# Designing a minibinder against a PRC-barrel domain

A tryptophan sits in a loop of the target, a PRC-barrel domain-containing protein from Candidatus Bathyarchaeota, offering a broad aromatic face to a partner. Beside it run a strand and a short helix, and together they form the site for a 77-residue minibinder. Every statement about binding here is inferred from computed structures, and nothing has been measured.

Target sequence: MTIVEQLHNKKVITKDEIEVGSISGAVMDDQWRITHLHLALNNETTHKLKYIKPMMGHVNLCLPVHIIENKNEAIYLTKTLEEIKILPGCKTH

Starting binder: DNIFVVHLDLDRKTFYSEDGRTPYTVDEVIRRAEASDQDPDEPGFELILVEGDEEFPLAMNKRGFLRMLRAYRALLQ

The predicted pose of the binder on its target:
Amino acid sequence: MTIVEQLHNKKVITKDEIEVGSISGAVMDDQWRITHLHLALNNETTHKLKYIKPMMGHVNLCLPVHIIENKNEAIYLTKTLEEIKILPGCKTH
Amino acid sequence: DNIFVVHLDLDRKTFYSEDGRTPYTVDEVIRRAEASDQDPDEPGFELILVEGDEEFPLAMNKRGFLRMLRAYRALLQ
Repeated sequence: MTIVEQLHNKKVITKDEIEVGSISGAVMDDQWRITHLHLALNNETTHKLKYIKPMMGHVNLCLPVHIIENKNEAIYLTKTLEEIKILPGCKTH
Repeated sequence: DNIFVVHLDLDRKTFYSEDGRTPYTVDEVIRRAEASDQDPDEPGFELILVEGDEEFPLAMNKRGFLRMLRAYRALLQ
């Protein structure tokens, strides 16, 4: 089973049970361990967190893997919506 | 900030340029990545995995990217 099949477009749900977006990519270290997942925010969350929505694409946040639990139906965060506000943006092409 | 980008079509086992149109050999990808002058410690190298209609970018620093490409090349031999 490829990483694409496991993670692509998987929904991301906060500790306070808010669907905030979906997985859009990953960052690996030198040992090919995934260190972060890219979260593409949905429009509602972009608005709630006061980001400016780009004309094309999404606001992307970097989720460190230590705050996630990957389950069959979705990625669950150990953090609330308010707590993820401080996460950095991710560079995407 | 410049990002070095290639696609790897998992079905065709072929690398493609950033626009997805030009096939590259693994050796050509390695040569282009080695010549890149992005900060080698930043995750400025993206391998976009393509499977059917789905795309999944993997961001790595230069060392991680080159190690993965060289490992892939070794498997082809």

The binder's strand 4 pairs with a target strand, through backbone hydrogen bonds from Pro57 and Ala59 to the target's Ala26 and Met28. The binder's helix 2 rests on the target's Trp32, while its strands 3 and 4 meet the target helix carrying Val4. Each variant is built from, and compared with, the best design so far, called the reference.

## Loops and the approach to the target helix

What does L10M do to a binder loop where leucine only grazes the target's Val4? Predicted affinity stays about level, and the reference stands. Methionine brushes the target's Thr2 instead, and the binder's Arg63 settles against the target's Asp30. Neither residue at position 10 reaches far into the interface, which probably explains the indifference.

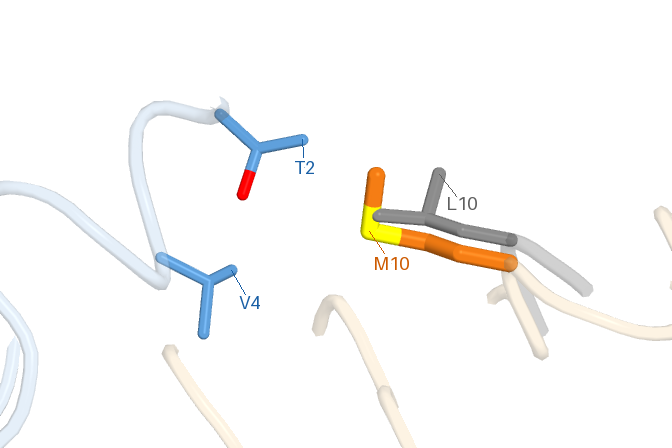
L10M is shown near Thr2 and Val4, with the old side chain gray, the new one orange and target residues blue. In every panel, a dashed line is a polar contact in that particular model; only those that persist from model to model count as bonds in the text.

What happens when E54K reverses the charge of a strand 4 residue lying against the target's Val4 and His8? Predicted affinity rises, and this variant becomes the reference. Lysine keeps both contacts, and the binder's Glu51 now also packs against the target's Val4 and Glu5. Since those glutamates already crowd like charges together, replacing a nearby acid with a base plausibly eases repulsion.

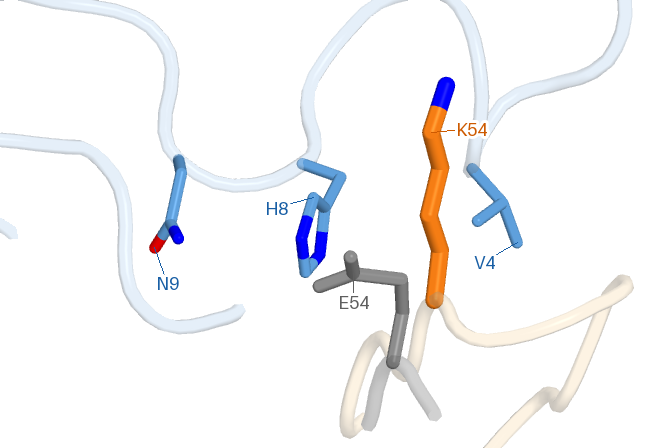
E54K is shown with the target's Val4, His8 and Asn9.

Does P40D matter, in a binder loop where proline has no lasting contact with the target? It is predicted to be tolerated, without displacing the reference. Aspartate finds no partner either. A salt bridge from the binder's Glu42 to the target's Lys91 disappears, so that pairing seems dispensable.

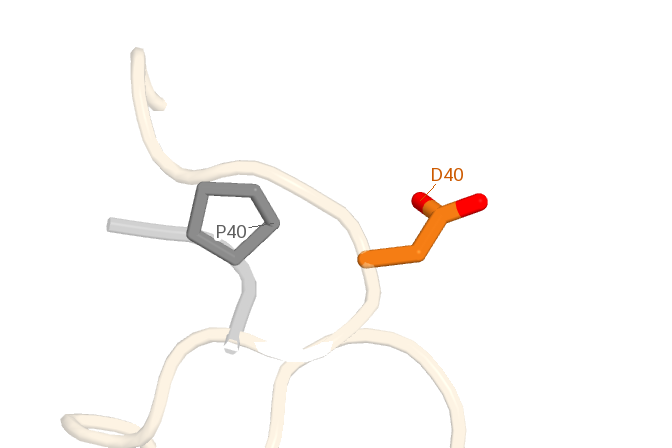
P40D is shown with no target residue close enough to draw.

## Strand 4 and the outlying loops

The binder's Phe56 covers a largely nonpolar patch formed by the target's Ile3, Val4, Leu7, Ile23, Gly25 and Ala26. How does F56M compare? Predicted binding hardly moves, so phenylalanine stays. Methionine gives up Ile3 and Ala26 but reaches the target's His8, while the binder's Lys54 slips off Val4. A flexible hydrophobic chain can apparently stand in for the ring.

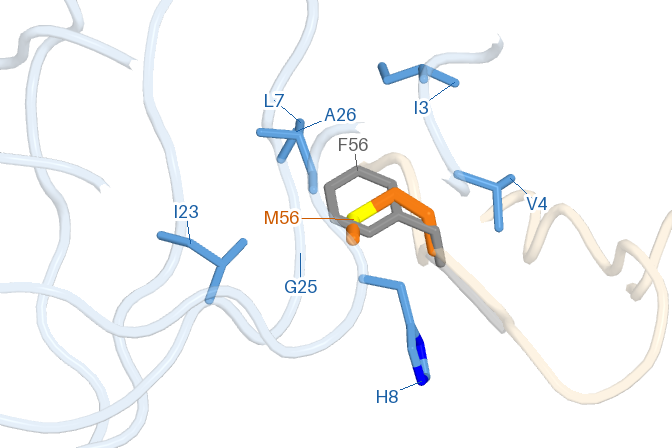
F56M is shown among the target's Ile3, Val4, Leu7, His8, Ile23, Gly25 and Ala26.

What about I3V with D37P, at binder loop positions that make no steady target contact? The pair is predicted to be tolerated, and the reference is unchanged. Val3 meets the target's His93, while Pro37 stays clear. The binder's Arg67 gains packing on the target's Trp32, and the Glu42 salt bridge is lost. These shifts seem to matter little in sum.

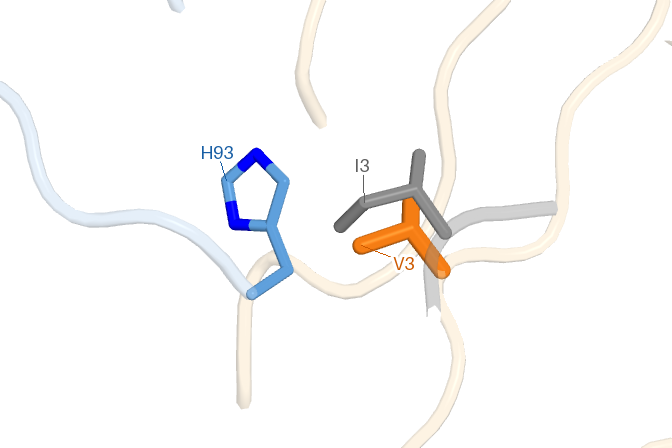
I3V is shown beside the target's His93.

The binder's Lys54 lies on the target's Val4 and His8, and its Ala59 bonds to the backbone of the target's Ala26 and Met28. What follows from K54D with A59E? Predicted affinity falls, and the variant is set aside. Asp54 retains only His8. Glu59 keeps the backbone bonds, packs on the target's Val27 and hydrogen-bonds to its His38. Again the binder's Arg67 gains Trp32 and its Glu42 loses Lys91. Restoring an acid at 54 may undo the lysine's benefit, but Glu59 could share the blame.

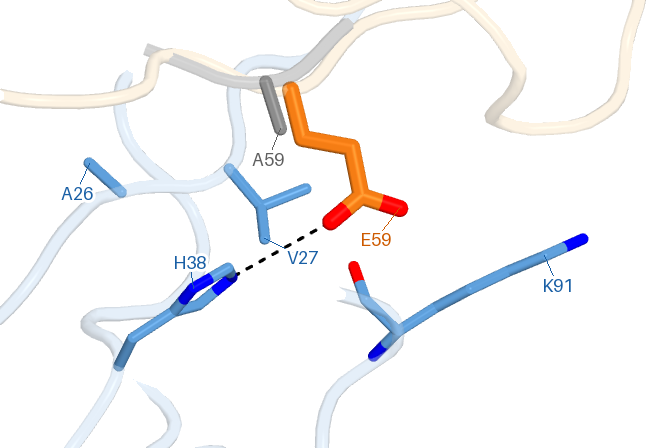
A59E is shown with the target's Ala26, Val27, His38 and Lys91.

How does the patch beneath the binder's Phe56, between the target's Leu7 and Gly25, respond to F56W? The mutation is predicted to be severely damaging and is dropped. No reliable bound arrangement emerges, so there are no new contacts to interpret. Since phenylalanine and methionine both fit, the larger, rigid indole probably exceeds the available space.

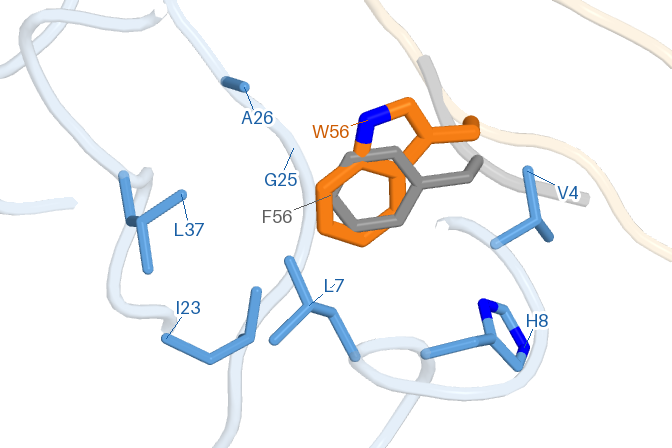
F56W is shown with the target's Val4, Leu7, His8, Ile23, Gly25, Ala26 and Leu37.

## Strand 3, the amino-terminal loop and helix 2

The binder's Glu51 hydrogen-bonds to the target's Thr2 and packs on Thr2, Val4 and the like-charged Glu5. What does neutralizing it with E51Q achieve? This is predicted to destabilize the complex, so glutamate remains. The binder docks differently, with Gln51 against the target's Arg33 and Ile34, bonding to the latter's backbone. A carboxylate near the start of a helix can interact favorably with it, which may outweigh repulsion here, although the altered docking leaves the cause uncertain.

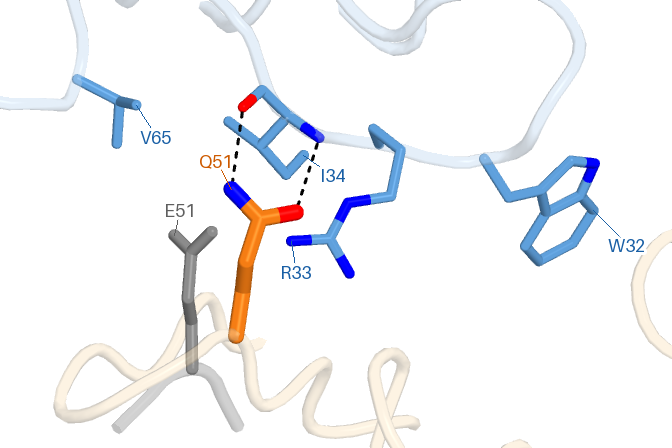
E51Q is shown with the target's Trp32, Arg33, Ile34 and Val65, the old binder laid onto the new pose.

What does I3V do alone, given that the binder's Ile3 has no stable hold on the target? Predicted affinity is essentially unchanged, as is the reference. This time valine makes no steady contact, though the binder's Arg67 again packs on the target's Trp32. The earlier touch on the target's His93 looks incidental.

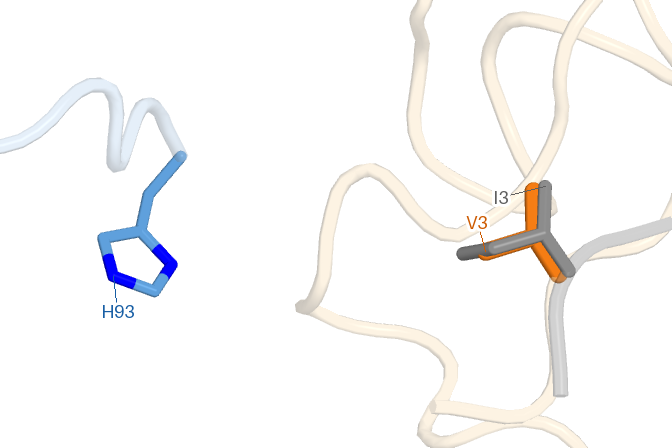
I3V is shown near the target's His93.

In the binder's helix 2, Arg63 forms a salt bridge with the target's Asp30, and the Gly64 backbone hydrogen-bonds to the target's Trp32. What comes of R63N with G64R? Predicted affinity decreases sharply, and neither mutation is kept. Asn63 loses steady contact. Arg64 bonds to the backbone of the target's Met28 and Asp29 and packs on Asp29 and Asp30, but the Trp32 bond is gone. The lost salt bridge, bulk in place of glycine, or both could be responsible.

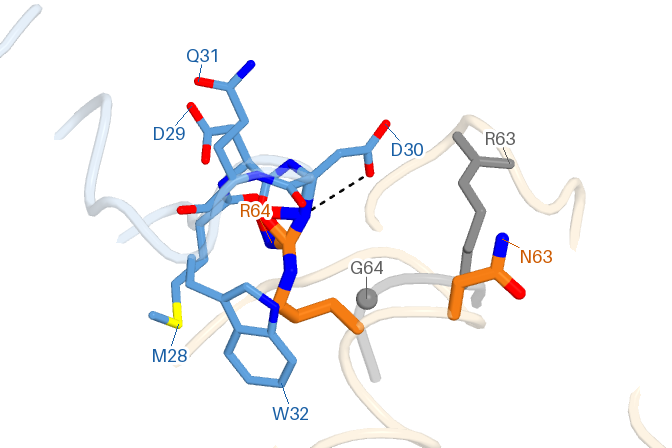
G64R and R63N are shown with the target's Met28, Asp29, Asp30, Gln31 and Trp32.

## The paired strands and their neighbors

The binder's Pro57 makes a backbone hydrogen bond with the target's Ala26. What changes with P57T? It is predicted to boost binding, giving a new reference. Threonine keeps that bond, adds a backbone bond to the target's Ser24 and packs on its His93. The binder's Pro43 and Glu46 gain the target's Val27 and Thr92, respectively, while its Glu42 salt bridge, Glu51 packing on Thr2 and Ala71 packing on Trp32 lapse. Proline lacks an amide hydrogen, so threonine, which has one and favors strands, probably helps by extending the pairing.

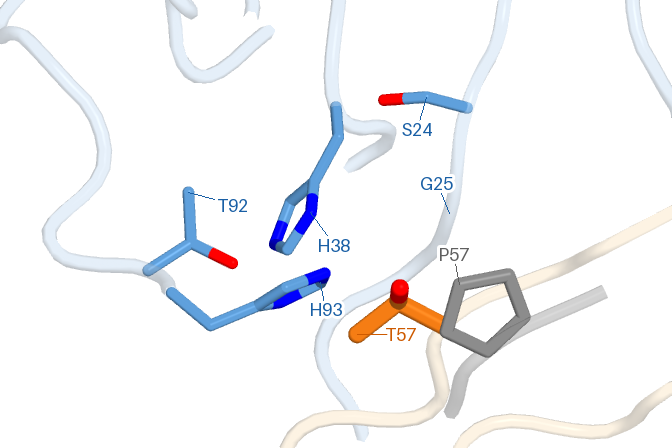
P57T is shown with the target's Ser24, Gly25, His38, Thr92 and His93.

How does L58M fare with N61D, when the binder's leucine rests on the target's Met28 and its asparagine hydrogen-bonds to the target's Asp30? The combination is predicted to diminish binding and is not carried forward. Met58 still touches Met28, but Asp61 has no steady partner. Elsewhere, the binder's Glu46 packs on the target's His93 and its Phe56 leaves the target's Ile23. Setting one aspartate beside another is the likelier problem, though neither mutation is tested alone.

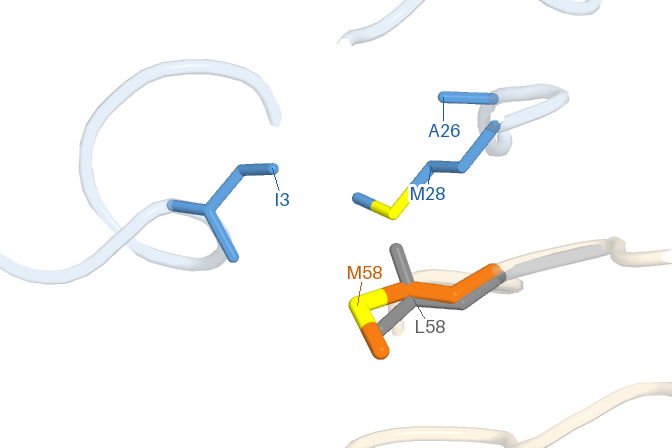
L58M is shown with the target's Ile3, Ala26 and Met28.

The binder's Gly44 sits in a loop without steady target contact, while its Phe56 spans the patch from the target's Ile3, Val4 and Leu7 to residues 23 through 26. What do G44N and F56L do together? Predicted affinity increases, and both enter the reference. Asn44 hydrogen-bonds to the target's Lys91, Leu56 holds Ile3, Val4, Leu7 and Gly25, and the binder's Glu51 regains packing on the target's Thr2. The new bond or a more comfortable fit for leucine may explain the gain, but their shares cannot be separated.

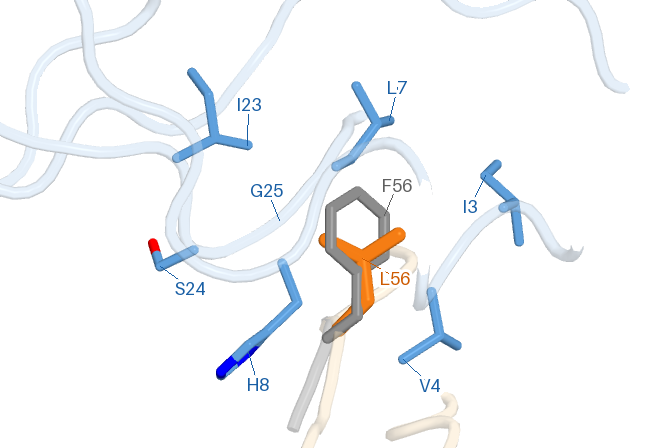
F56L is shown with the target's Ile3, Val4, Leu7, His8, Ile23, Ser24 and Gly25.

With the binder's Lys54 against the target's His8 and its Leu56 on that patch, what is the effect of K54S with L56K? They are predicted to destabilize the complex greatly, and the reference holds. The prediction settles on no trustworthy docking. Burying a charge among nonpolar residues is a likely cost, and losing Lys54 may add to it.

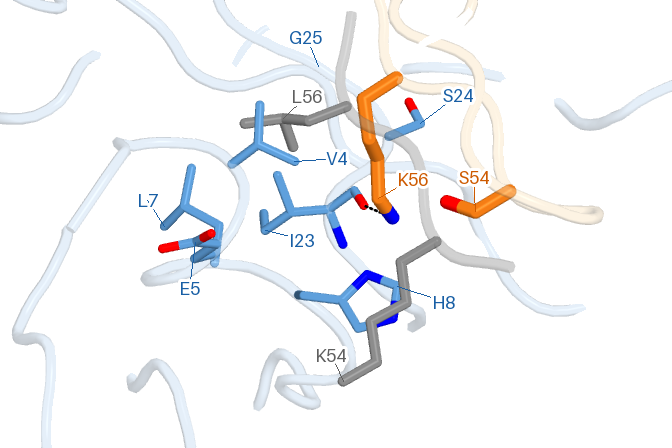
L56K and K54S are shown with the target's Val4, Glu5, Leu7, His8, Ile23, Ser24 and Gly25.

## The amino terminus and the strand-to-helix junction

The binder's Asp1 began by pairing with the target's Lys91 but has no steady contact in the reference. What does D1Q bring? It is predicted to be tolerated, with no gain to carry forward. Glutamine is equally unengaged, suggesting that this terminus now contributes little.

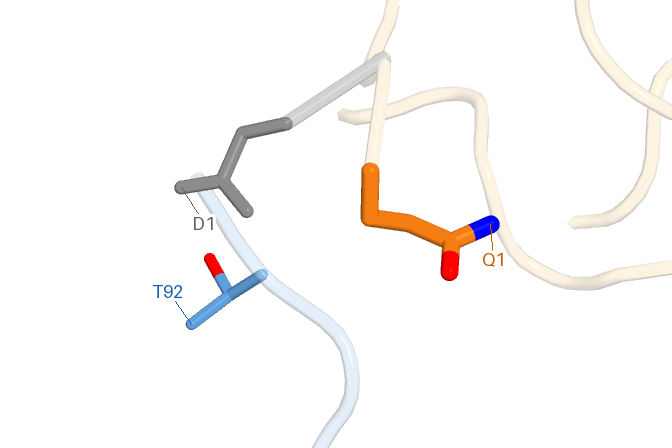
D1Q is shown near the target's Thr92.

The binder's Ala59 bonds to the backbone of the target's Ala26 and Met28 and touches Val27, while its Arg63 pairs with the target's Asp30. How do A59F and R63K perform? Predicted affinity falls steeply, and the variant is discarded. Phe59 keeps alanine's contacts and adds the target's His38, but Lys63 only skims Asp30. The binder's Ile3 loses the target's Lys91 and Thr92, and its Pro43 loses Val27. Crowding at 59 and the loss of the salt bridge are both plausible causes.

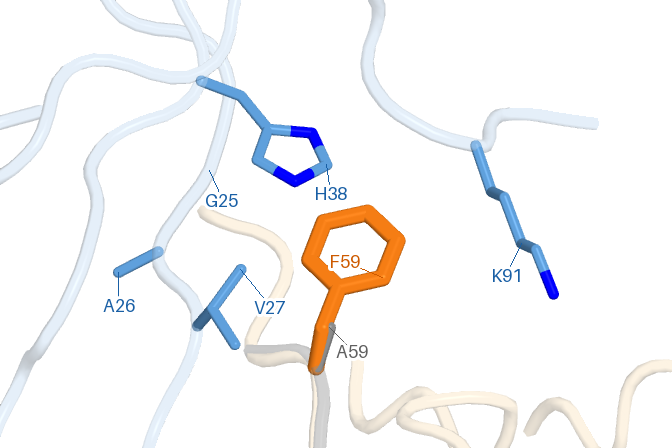
A59F is shown with the target's Gly25, Ala26, Val27, His38 and Lys91.

## What the target favors

The best design carries G44N, E54K, F56L and P57T. It is predicted to bind far better than the starting binder, with a confidently modelled interface.

Final binder: DNIFVVHLDLDRKTFYSEDGRTPYTVDEVIRRAEASDQDPDEPNFELILVEGDKELTLAMNKRGFLRMLRAYRALLQ

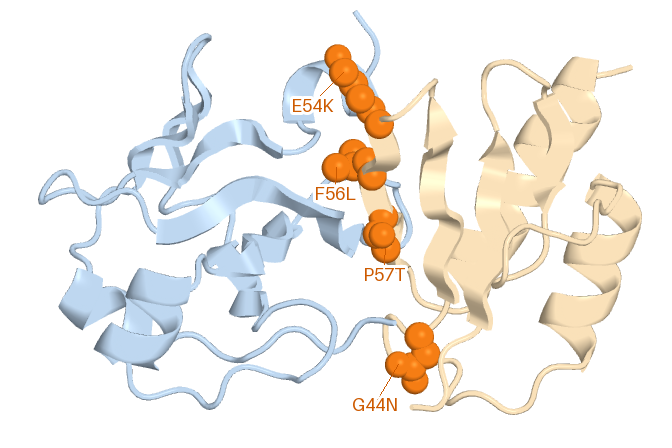
The final complex is shown with the target pale blue, the binder pale orange and side chains that differ from the start as orange spheres.

The predictions favor a binder strand that pairs with the target's Ser24, Ala26 and Met28, with threonine preferred over proline at binder position 57. Position 56 suits a moderately sized hydrophobic residue, such as leucine, phenylalanine or methionine, against the target's Val4, Leu7 and Gly25. Near the target helix, they favor lysine at binder position 54 and glutamate at 51.

Around the target's Asp30 and Trp32, they support keeping the binder's Asn61, Arg63 and Gly64, along with a small Ala59 and possibly Asn44 for the target's Lys91, though this evidence comes from paired mutations. Binder positions 1, 3, 10, 37 and 40 appear permissive for the substitutions tried. The predictions argue against tryptophan at 56 and glutamine at 51 and, less directly, against a charge at 56, acids at 54 or 61, bulk at 59 or 64, and giving up the arginine that pairs with the target's Asp30.